Fitting a minibinder to a response regulator receiver protein

How can one small protein grip both greasy side chains and exposed backbone? This site, on a response regulator receiver protein from Bacteroidota, sets a helix bearing aromatic, aliphatic and basic residues beside strands and loops. Covering nonpolar surface generally pays, but polar groups shut away from water need new partners.

The target sequence, possibly one domain of the protein: MSNTKSKEQLNVLLVGNNPIDLSRTEAGLGQIQNHQVTIETAFDLTSILNRLSKFRPNFILLDDNLGSTGLRLIVQALQEHRKTKDIPVTVLKNSNYIDTINVGVMNYVLKHAITGEVLYTAFMNSLKFKRTQQYLQQAYRKRRGQFMRMVRFQD

The starting minibinder, 77 residues long: VTLEEIKELYEKAKNIDDPEEKYETLMEGLQMVAEMAEEIREEAEEGELSEEQEEEIEKLLKALLILKKAVKAIFKN

Predicted structure:
Amino acid sequence: MSNTKSKEQLNVLLVGNNPIDLSRTEAGLGQIQNHQVTIETAFDLTSILNRLSKFRPNFILLDDNLGSTGLRLIVQALQEHRKTKDIPVTVLKNSNYIDTINVGVMNYVLKHAITGEVLYTAFMNSLKFKRTQQYLQQAYRKRRGQFMRMVRFQD
Amino acid sequence: VTLEEIKELYEKAKNIDDPEEKYETLMEGLQMVAEMAEEIREEAEEGELSEEQEEEIEKLLKALLILKKAVKAIFKN
């Protein structure tokens, strides 16, 4: 550990209410190489907030066994919380449950396909897509806002 | 990568019934949007977009939102 060059940190907040499923996902995350992986687990909004007092995640995994109502509540809270609003969220999706998509999450991993490689790819893609959307939105808004600002920047 | 290739992936995904295959196809489209947006960002000087690049930004944002909506719709009955 101390003999290698520092790895990037992958600080995962893993949320679900089934300890066996959490352990399987933790085992998948443990397969990730080239990052130092730290995992904190939670099972509801209260436990999430307790973890956030001492833990700074850069990746959030929500198990769909929380149910559609639980997922919506948690995603809304994460999007409003200053420590987590910019952190990519991925839902671990059971193919047998169809009804959770409208919680505003773009990234899903099907549970039957969970490996360290799949989880790491989901992390990296989530960051890429979030940065892409931010760039396109900022560039688009800048164009639309140019009329309001031209008086001040006419030089 | 071109906007026509992204459009082709979206049309292909609309005809896929298997949710996993549909998801993978739409994610490929999102990857292409990201690649084109990065090219514009690298080619543009900070804060200075050409008129052609501004049109492309608008089209890519529309494509991203359409693909995002399609991904969100995959797992409904």
């Amino acid at each position: 550990m101390s003999n290698t060059k520092s790895k990037e940190q992958l600080n995962v907040l893993l949320v679900g209410n089934n300890p066996i499923d959490l352990s399987r996902t933790e085992a998948g995350l443990g397969q990730i190489q080239n990052h130092q992986v730290t995992i904190e687990t939670a099972f509801d909004l209260t436990s999430i907030l307790n973890r956030l007092s001492k833990f700074r995640p850069n990746f959030i995994l929500l198990d769909d066994n929380l149910g559609s109502t639980g997922l919506r509540l948690i995603v809304q809270a994460l999007q409003e919380h200053r420590k987590t609003k910019d952190i990519p969220v991925t839902v671990l999706k059971n193919s047998n449950y169809i009804d959770t998509i409208n919680v505003g999450v773009m990234n899903y991993v099907l549970k039957h396909a969970i490996t360290g490689e799949v989880l790491y790819t989901a992390f990296m893609n989530s960051l890429k897509f979030k940065r892409t959307q931010q760039y396109l939105q900022q560039a688009y808004r800048k164009r639309r806002g140019q009329f309001m600002r031209m008086v001040r920047f006419q030089d | 990568v071109t906007l026509e290739e992204i459009k082709e992936l979206y049309e292909k995904a609309k005809n896929i019934d298997d949710p996993e295959e549909k998801y993978e196809t739409l994610m490929e489209g999102l990857q292409m949007v990201a690649e084109m947006a990065e090219e514009i960002r690298e080619e543009a000087e900070e804060g200075e977009l050409s008129e052609e690049q501004e049109e492309e930004i608008e089209k890519l944002l529309k494509a991203l939102l359409i693909l995002k909506k399609a991904v969100k719709a995959i797992f409904k009955n």

All structures and binding effects here are computed estimates that would need confirming by experiment. Each mutant is made from, and compared with, the best design so far, called the baseline. Mutations are always in the binder, and every target residue mentioned is numbered 93 or higher.

1. Before Q31->N and K68->Q go on the order sheet, do they hurt binding? Result: No, they are predicted to be essentially neutral. Q31 only grazes the target, whereas N31 hydrogen-bonds to K128 and rests against F129. Q68 keeps the lysine's contact with target M106 and adds a hydrogen bond to Q133. The extra bonds bring no clear gain, and the baseline stays.

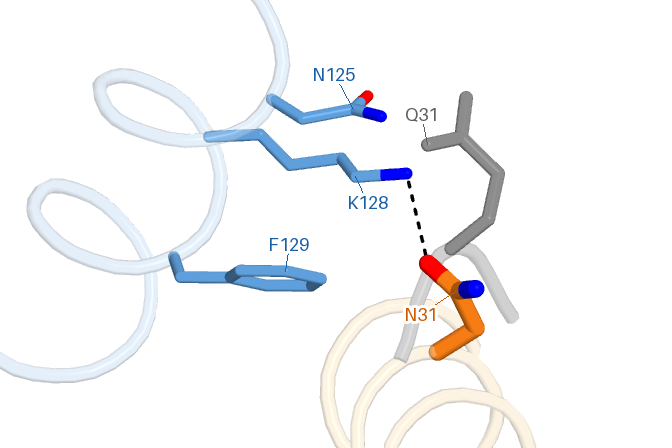
Q31->N near target N125, K128 and F129, with the old side chain gray, the new one orange and target residues blue. Throughout, dashed lines are the polar contacts of just the one model drawn; the description keeps to bonds found in a majority of the models.

2. How do M27->I and L61->V alter the way the binder recognises the target? Result: Predicted recognition worsens, so neither is kept. Residue 27 trades target F129 for M106. L61 reaches target L136, Q137 and Y140, but the shorter valine reaches only Y140, and binder L64 loses Q133. Thinner packing along the target helix may be the cost.

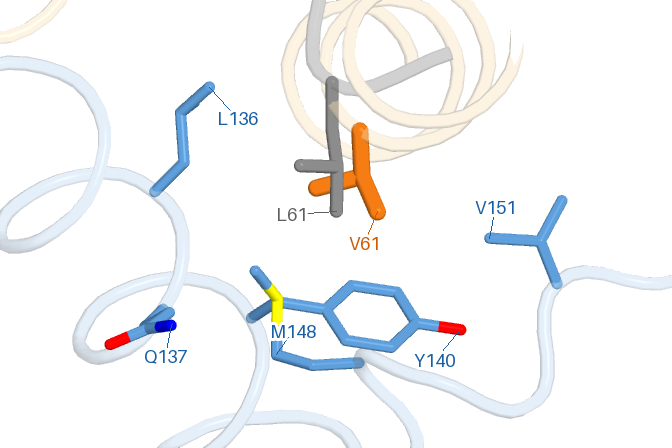
L61->V with target L136, Q137, Y140, M148 and V151.

3. With M27->P and I40->W, is binding tightened or loosened? Result: Greatly loosened, by the look of the prediction, and the baseline stands. M27 lies against target F129 and I40 just brushes Y135, but the mutant cannot be placed reliably. Proline may disrupt the binder's second helix, though the bulky tryptophan could also contribute.

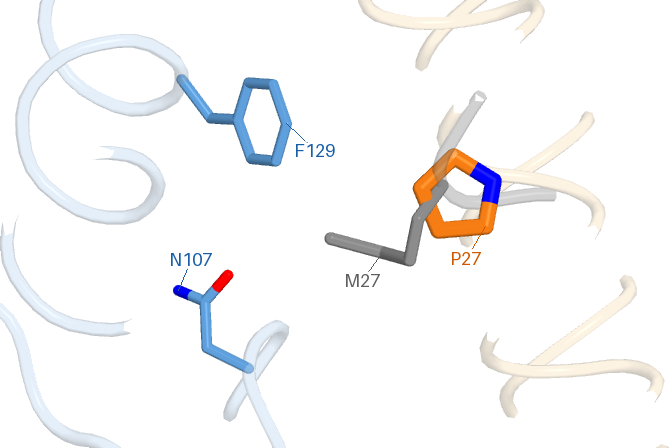
M27->P laid onto the baseline's pose, near target N107 and F129.

4. Could you tell me whether K68->I and F75->Y improve affinity? Result: Yes, predicted affinity improves, and this mutant becomes the baseline. Isoleucine keeps the contact with target M106, while residue 75 moves from target K93 to Y108. Binder I57 loses Y135 and L136. A nonpolar neighbour for methionine and a pairing of aromatic rings are both plausible gains, but we cannot separate them.

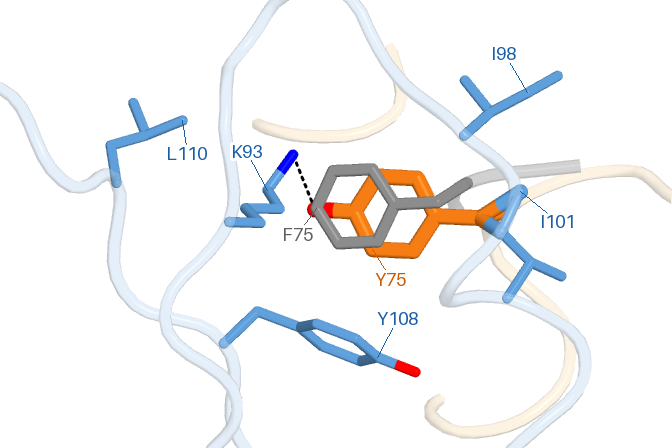
F75->Y among target K93, I98, I101, Y108 and L110.

5. Before we order Y23->Q and V71->K, do they hurt binding? Result: No, they are predicted to help, and both enter the baseline. Y23 hydrogen-bonds to target N107; glutamine, whose amide can both donate and accept, bonds to N107 and the backbone of Y108. K71 touches target M106 as valine does, and also reaches its backbone with a hydrogen bond. New contacts appear at a target loop: binder D18 and the E20 backbone bond to N96, and binder P19 settles against I98.

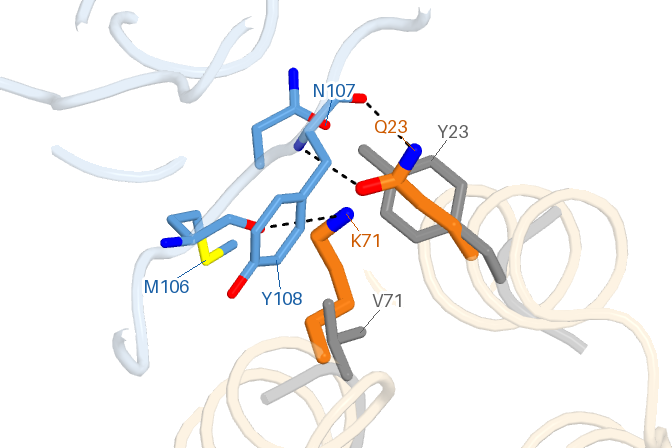
Y23->Q and V71->K beside target M106, N107 and Y108.

6. How do L30->Y and K72->L change recognition? Result: Modelled recognition worsens sharply, and both are dropped. Y30 keeps target F129 and adds M106, but L72 gives up the lysine's hold on G104 and M106 without finding a steady partner. The loop contacts of binder residues 18 to 20 also go, suggesting a disturbance beyond the mutated positions.

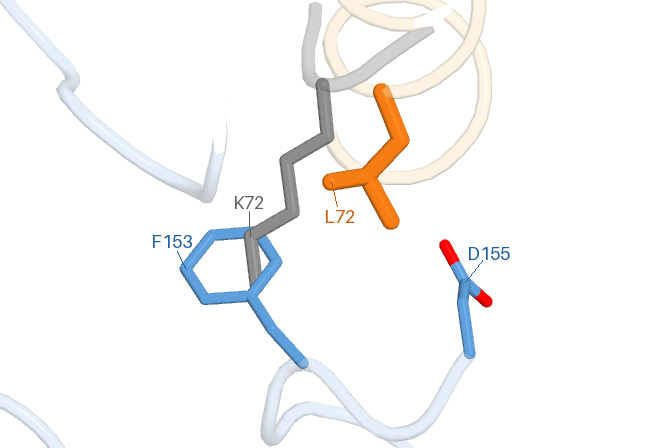
K72->L near target F153 and D155, with the old binder laid onto the new pose.

7. Do Q31->Y and K71->M tighten binding or loosen it? Result: They loosen it greatly in the prediction, so the baseline holds. Y31 stays on target F129 and gains a hydrogen bond to N125. Methionine, lacking lysine's amino group, loses the bond to the M106 backbone and scarcely meets that residue. The same loop contacts vanish, and these losses probably outweigh the new bond.

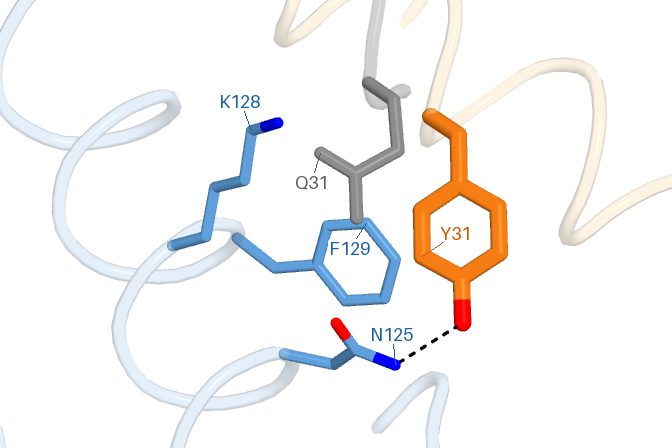
Q31->Y beside target N125, K128 and F129.

8. Would you say that P19->S and E58->F improve affinity? Result: No, computed affinity drops steeply, and neither is kept. In the baseline, P19 nestles against target N96 and I98, while E58 lies on Y140 and forms a salt bridge with R143. Phenylalanine cannot pair with that charge, and serine offers less nonpolar surface. With no trustworthy pose for the mutant, either explanation is conjecture.

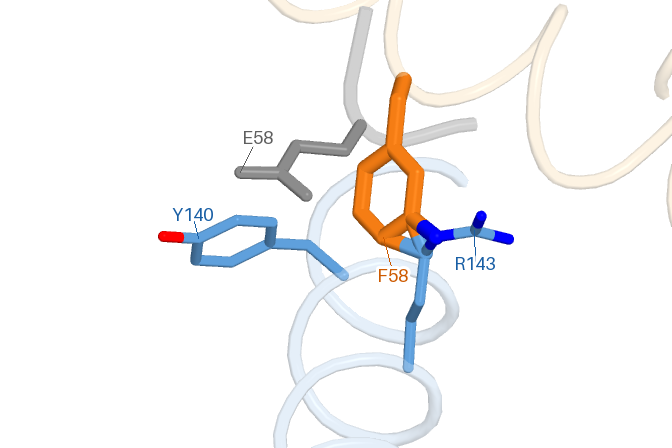
E58->F with target Y140 and R143.

9. Before R41->K and K72->L are ordered, should we expect harm? Result: Yes, predicted binding suffers, and the baseline stays. K41 meets target Y135 just as arginine does. Residue 72 moves from target G104 and M106 to V105, N107 and Y108, and the loop contacts to N96 and I98 disappear. Suspicion falls on K72->L, shared with mutant 6, although it is never tested alone.

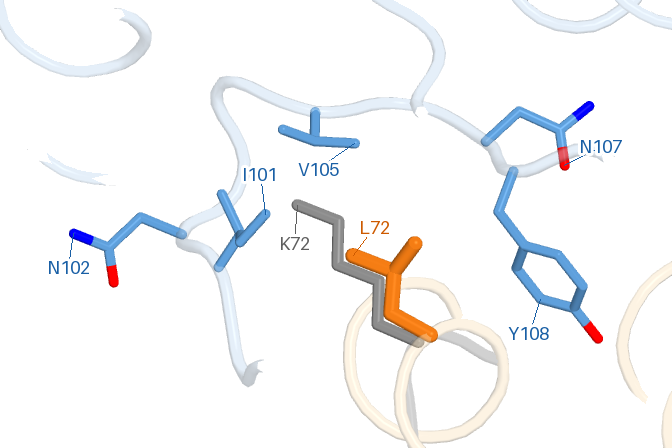
K72->L near target V105, N107 and Y108, with the old binder laid onto the new pose.

10. What do Q23->H and Q31->F do to recognition? Result: Recognition is predicted to worsen, so both are set aside. F31 extends from target F129 onto N125 and K128. H23, however, only skims N107, losing the glutamine's hydrogen bonds, and binder D18 and E20 release N96. A rigid ring may be unable to put its polar atoms where the amide does.

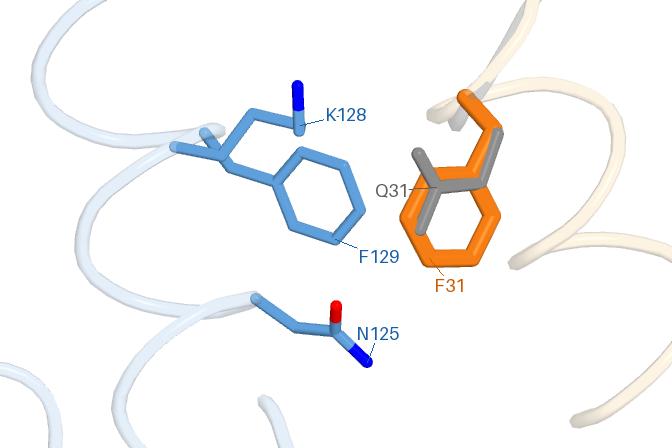
Q31->F beside target N125, K128 and F129.

11. With Q23->Y and R41->K, is binding tighter or looser? Result: Much looser, as modelled, and the baseline is unchanged. Residue 41 still touches target Y135. The restored tyrosine bonds to N107 but misses the Y108 backbone, and the loop contacts to N96 and I98 go. Since K71 is still present, Q23 probably matters to the gain in mutant 5.

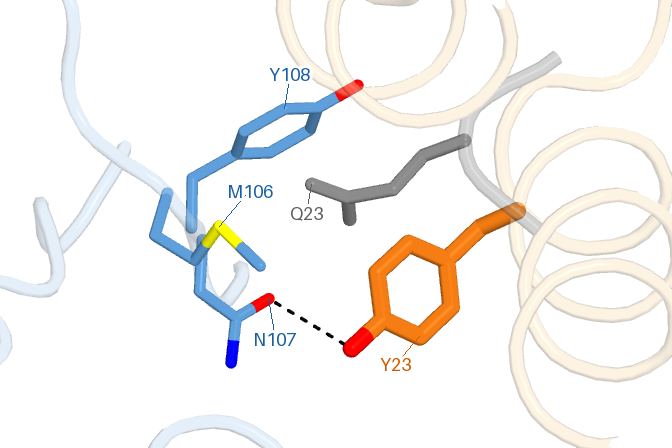
Q23->Y with target M106, N107 and Y108.

12. Can you tell me whether M27->Q and Y75->F raise affinity? Result: No, predicted affinity falls a long way, and neither carries forward. Q27 keeps target F129 but loses N125. Without its hydroxyl, residue 75 loses a hydrogen bond to target N96, along with packing against K93 and Y97. Binder D18 and E20 also lose N96, and Q23 loses the Y108 backbone. The hydroxyl may help organise this polar network.

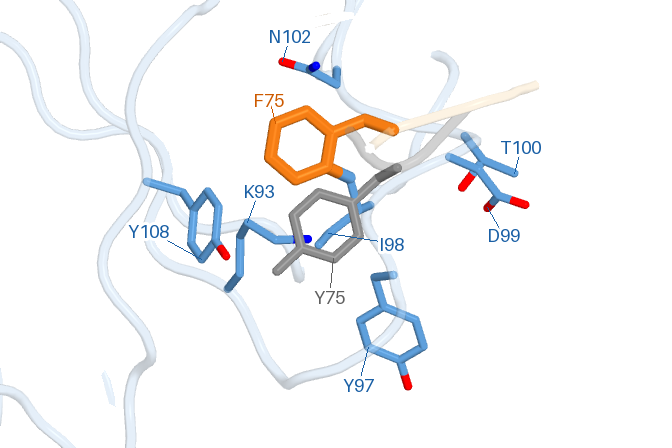
Y75->F among target K93, Y97, I98, N102 and Y108.

13. Before Q23->H and L60->F join the order sheet, do they hurt binding? Result: Yes, computed binding suffers badly, so we keep the baseline. There, Q23 bonds to the target strand and L60 sits against L136. The mutant has no dependable pose, so contacts cannot tell us which new ring is responsible.

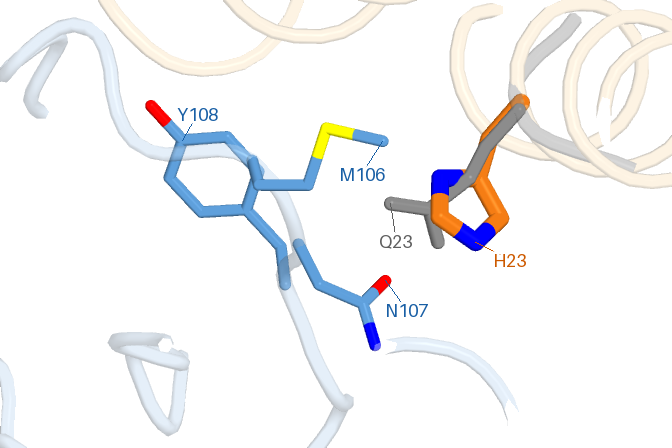
Q23->H laid onto the baseline's pose, near target M106, N107 and Y108.

14. How does recognition respond to Q23->Y and Q31->Y? Result: It worsens greatly in the model, and both are discarded. Y23 exchanges the glutamine's bonds for one to the target M106 backbone and leans on Y108. Y31 stays on F129, which binder A34 now touches too. The loop contacts to N96 and I98 are lost again, so a different backbone bond seems a poor substitute.

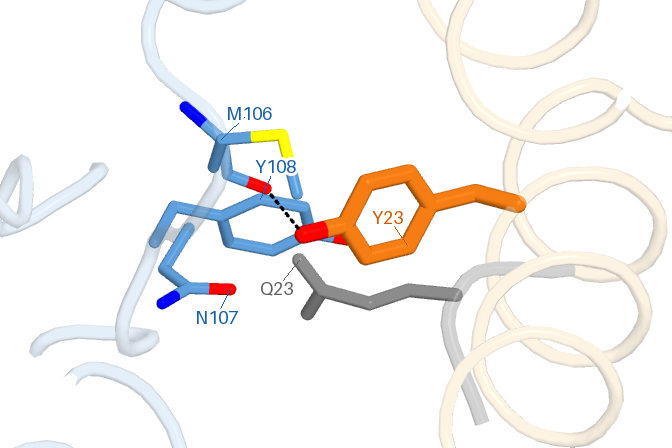
Q23->Y beside target M106, N107 and Y108.

15. Is binding tightened or loosened by Q23->M and I57->V? Result: Loosened severely, the prediction says, and the baseline remains. Methionine cannot reproduce the amide's hydrogen bonds and hardly reaches target Y108. V57 loses Y135 while retaining L136, A139 and Y140. The binder shifts, with Y75 gaining target I101 and residues 18 to 20 losing their loop contacts.

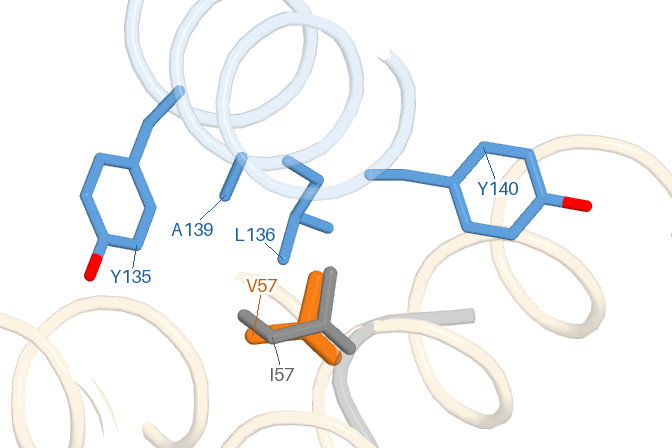
I57->V with target Y135, L136, A139 and Y140.

16. May I ask whether D18->Y and L61->V improve affinity? Result: No, expected affinity drops sharply, and neither is retained. Y18 finds no lasting contact to replace the aspartate's bond to target N96. V61 keeps Y140 and gains F147 but again loses L136 and Q137. Binder E20, Q23 and I57 lose N96, N107 and Y135 respectively, so both ends of the interface appear to suffer.

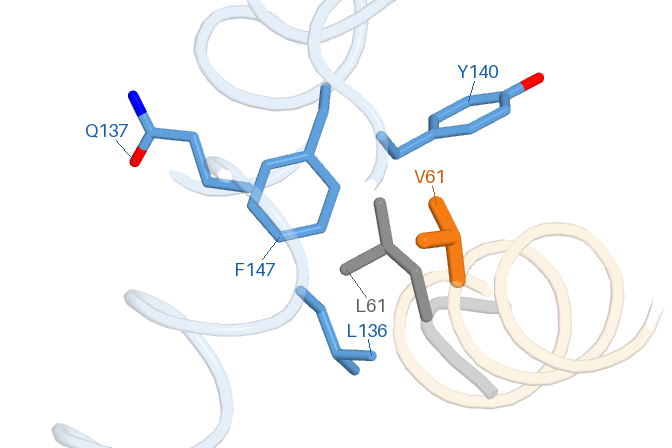
L61->V with target L136, Q137, Y140 and F147.

17. Before we order M27->D and I57->V, do they hurt binding? Result: No, they are predicted to help, and this mutant becomes the baseline. M27 rests on target N125 and F129, whereas D27 only brushes them and N107. V57 again gives up just Y135. Binder L64 gains packing against T132 and Y75 trades I98 for N96, while K71 loses its packing against M106. These contacts do not readily explain the gain, but the outcome points to Q23->M as the likelier problem in mutant 15.

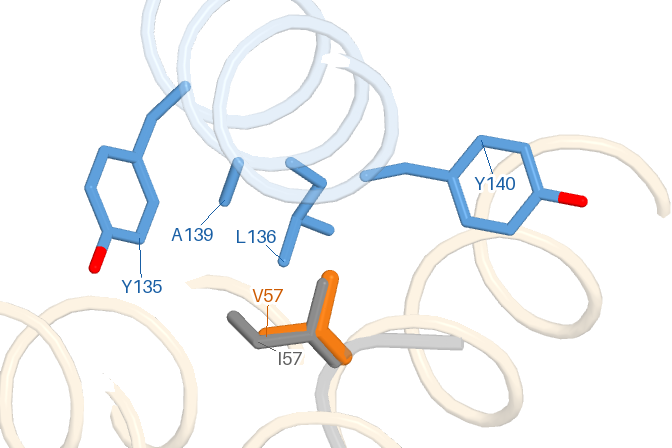
I57->V beside target Y135, L136, A139 and Y140.

18. How do Q31->D and R41->K alter recognition? Result: Predicted recognition is about the same, so the baseline stays. Residue 31 swaps hydrogen bonds to target N125 and K128 for a salt bridge with K128, keeping F129, and residue 41 keeps Y135. Target N107 bonds to binder K71 in place of Q23. These look like even exchanges.

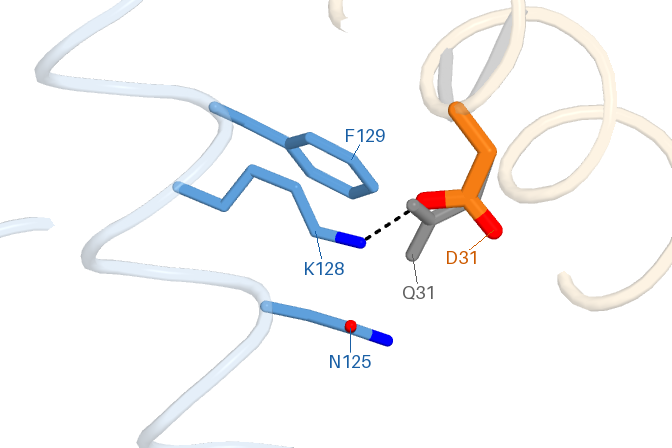
Q31->D near target N125, K128 and F129.

19. With E56->R and K76->S, is binding tightened or loosened? Result: Seemingly neither, as computed, and the baseline is kept. Residue 56 has no steady target contact with either charge, and S76 touches target N102 as lysine does. Neither original side chain appears essential.

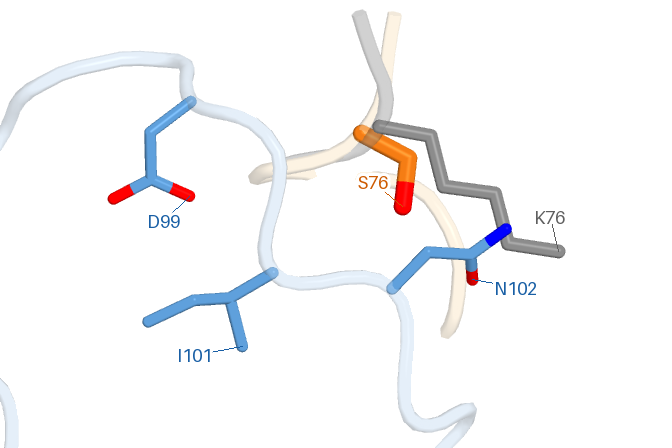
K76->S near target D99, I101 and N102.

The best design overall is mutant 17, which carries Y23->Q, M27->D, I57->V, K68->I, V71->K and F75->Y and is predicted to bind far better than the start.

Its sequence: VTLEEIKELYEKAKNIDDPEEKQETLDEGLQMVAEMAEEIREEAEEGELSEEQEEEVEKLLKALLILIKAKKAIYKN

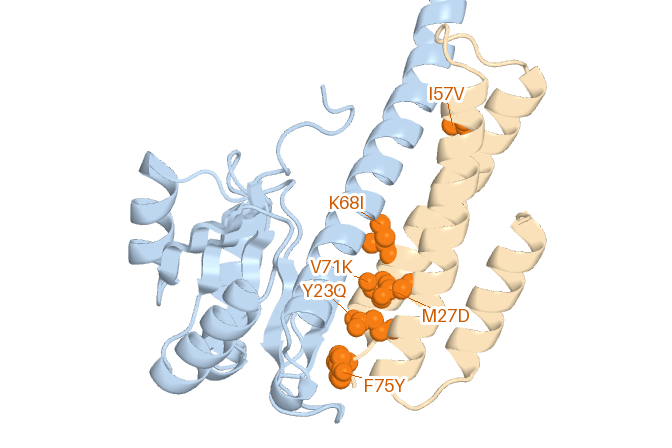
The whole final complex, with the target pale blue, the binder pale orange and side chains that differ from the start as orange spheres.

So what does this target want? Because mutations come in pairs, each preference is an inference. Along the target's strand and loops, the predictions favor well-placed hydrogen bonds: binder Q23 to N107 and the Y108 backbone, K71 to the M106 backbone, and D18, the E20 backbone and Y75 to N96. Binder P19, nonpolar I68 and the long side chain of K72 supply packing around them.

Along the target helix, the favored design sets aliphatic L30, V57, L60, L61 and L64 against the face bearing F129, T132, L136 and Y140, and pairs acidic E54 and E58 with target R143. Binder position 31 accepts an amide or a small acid near target K128, and position 27 accepts aspartate despite making little contact.

The predictions argue against replacing Q23, putting an aromatic ring at 31 or leucine at 72, shortening L61, introducing proline at 27, or removing the polar groups of D18, E58, K71 and Y75. Above all, they favor keeping the hydrogen bonds to target N96, which are often lost through mutations elsewhere in the binder.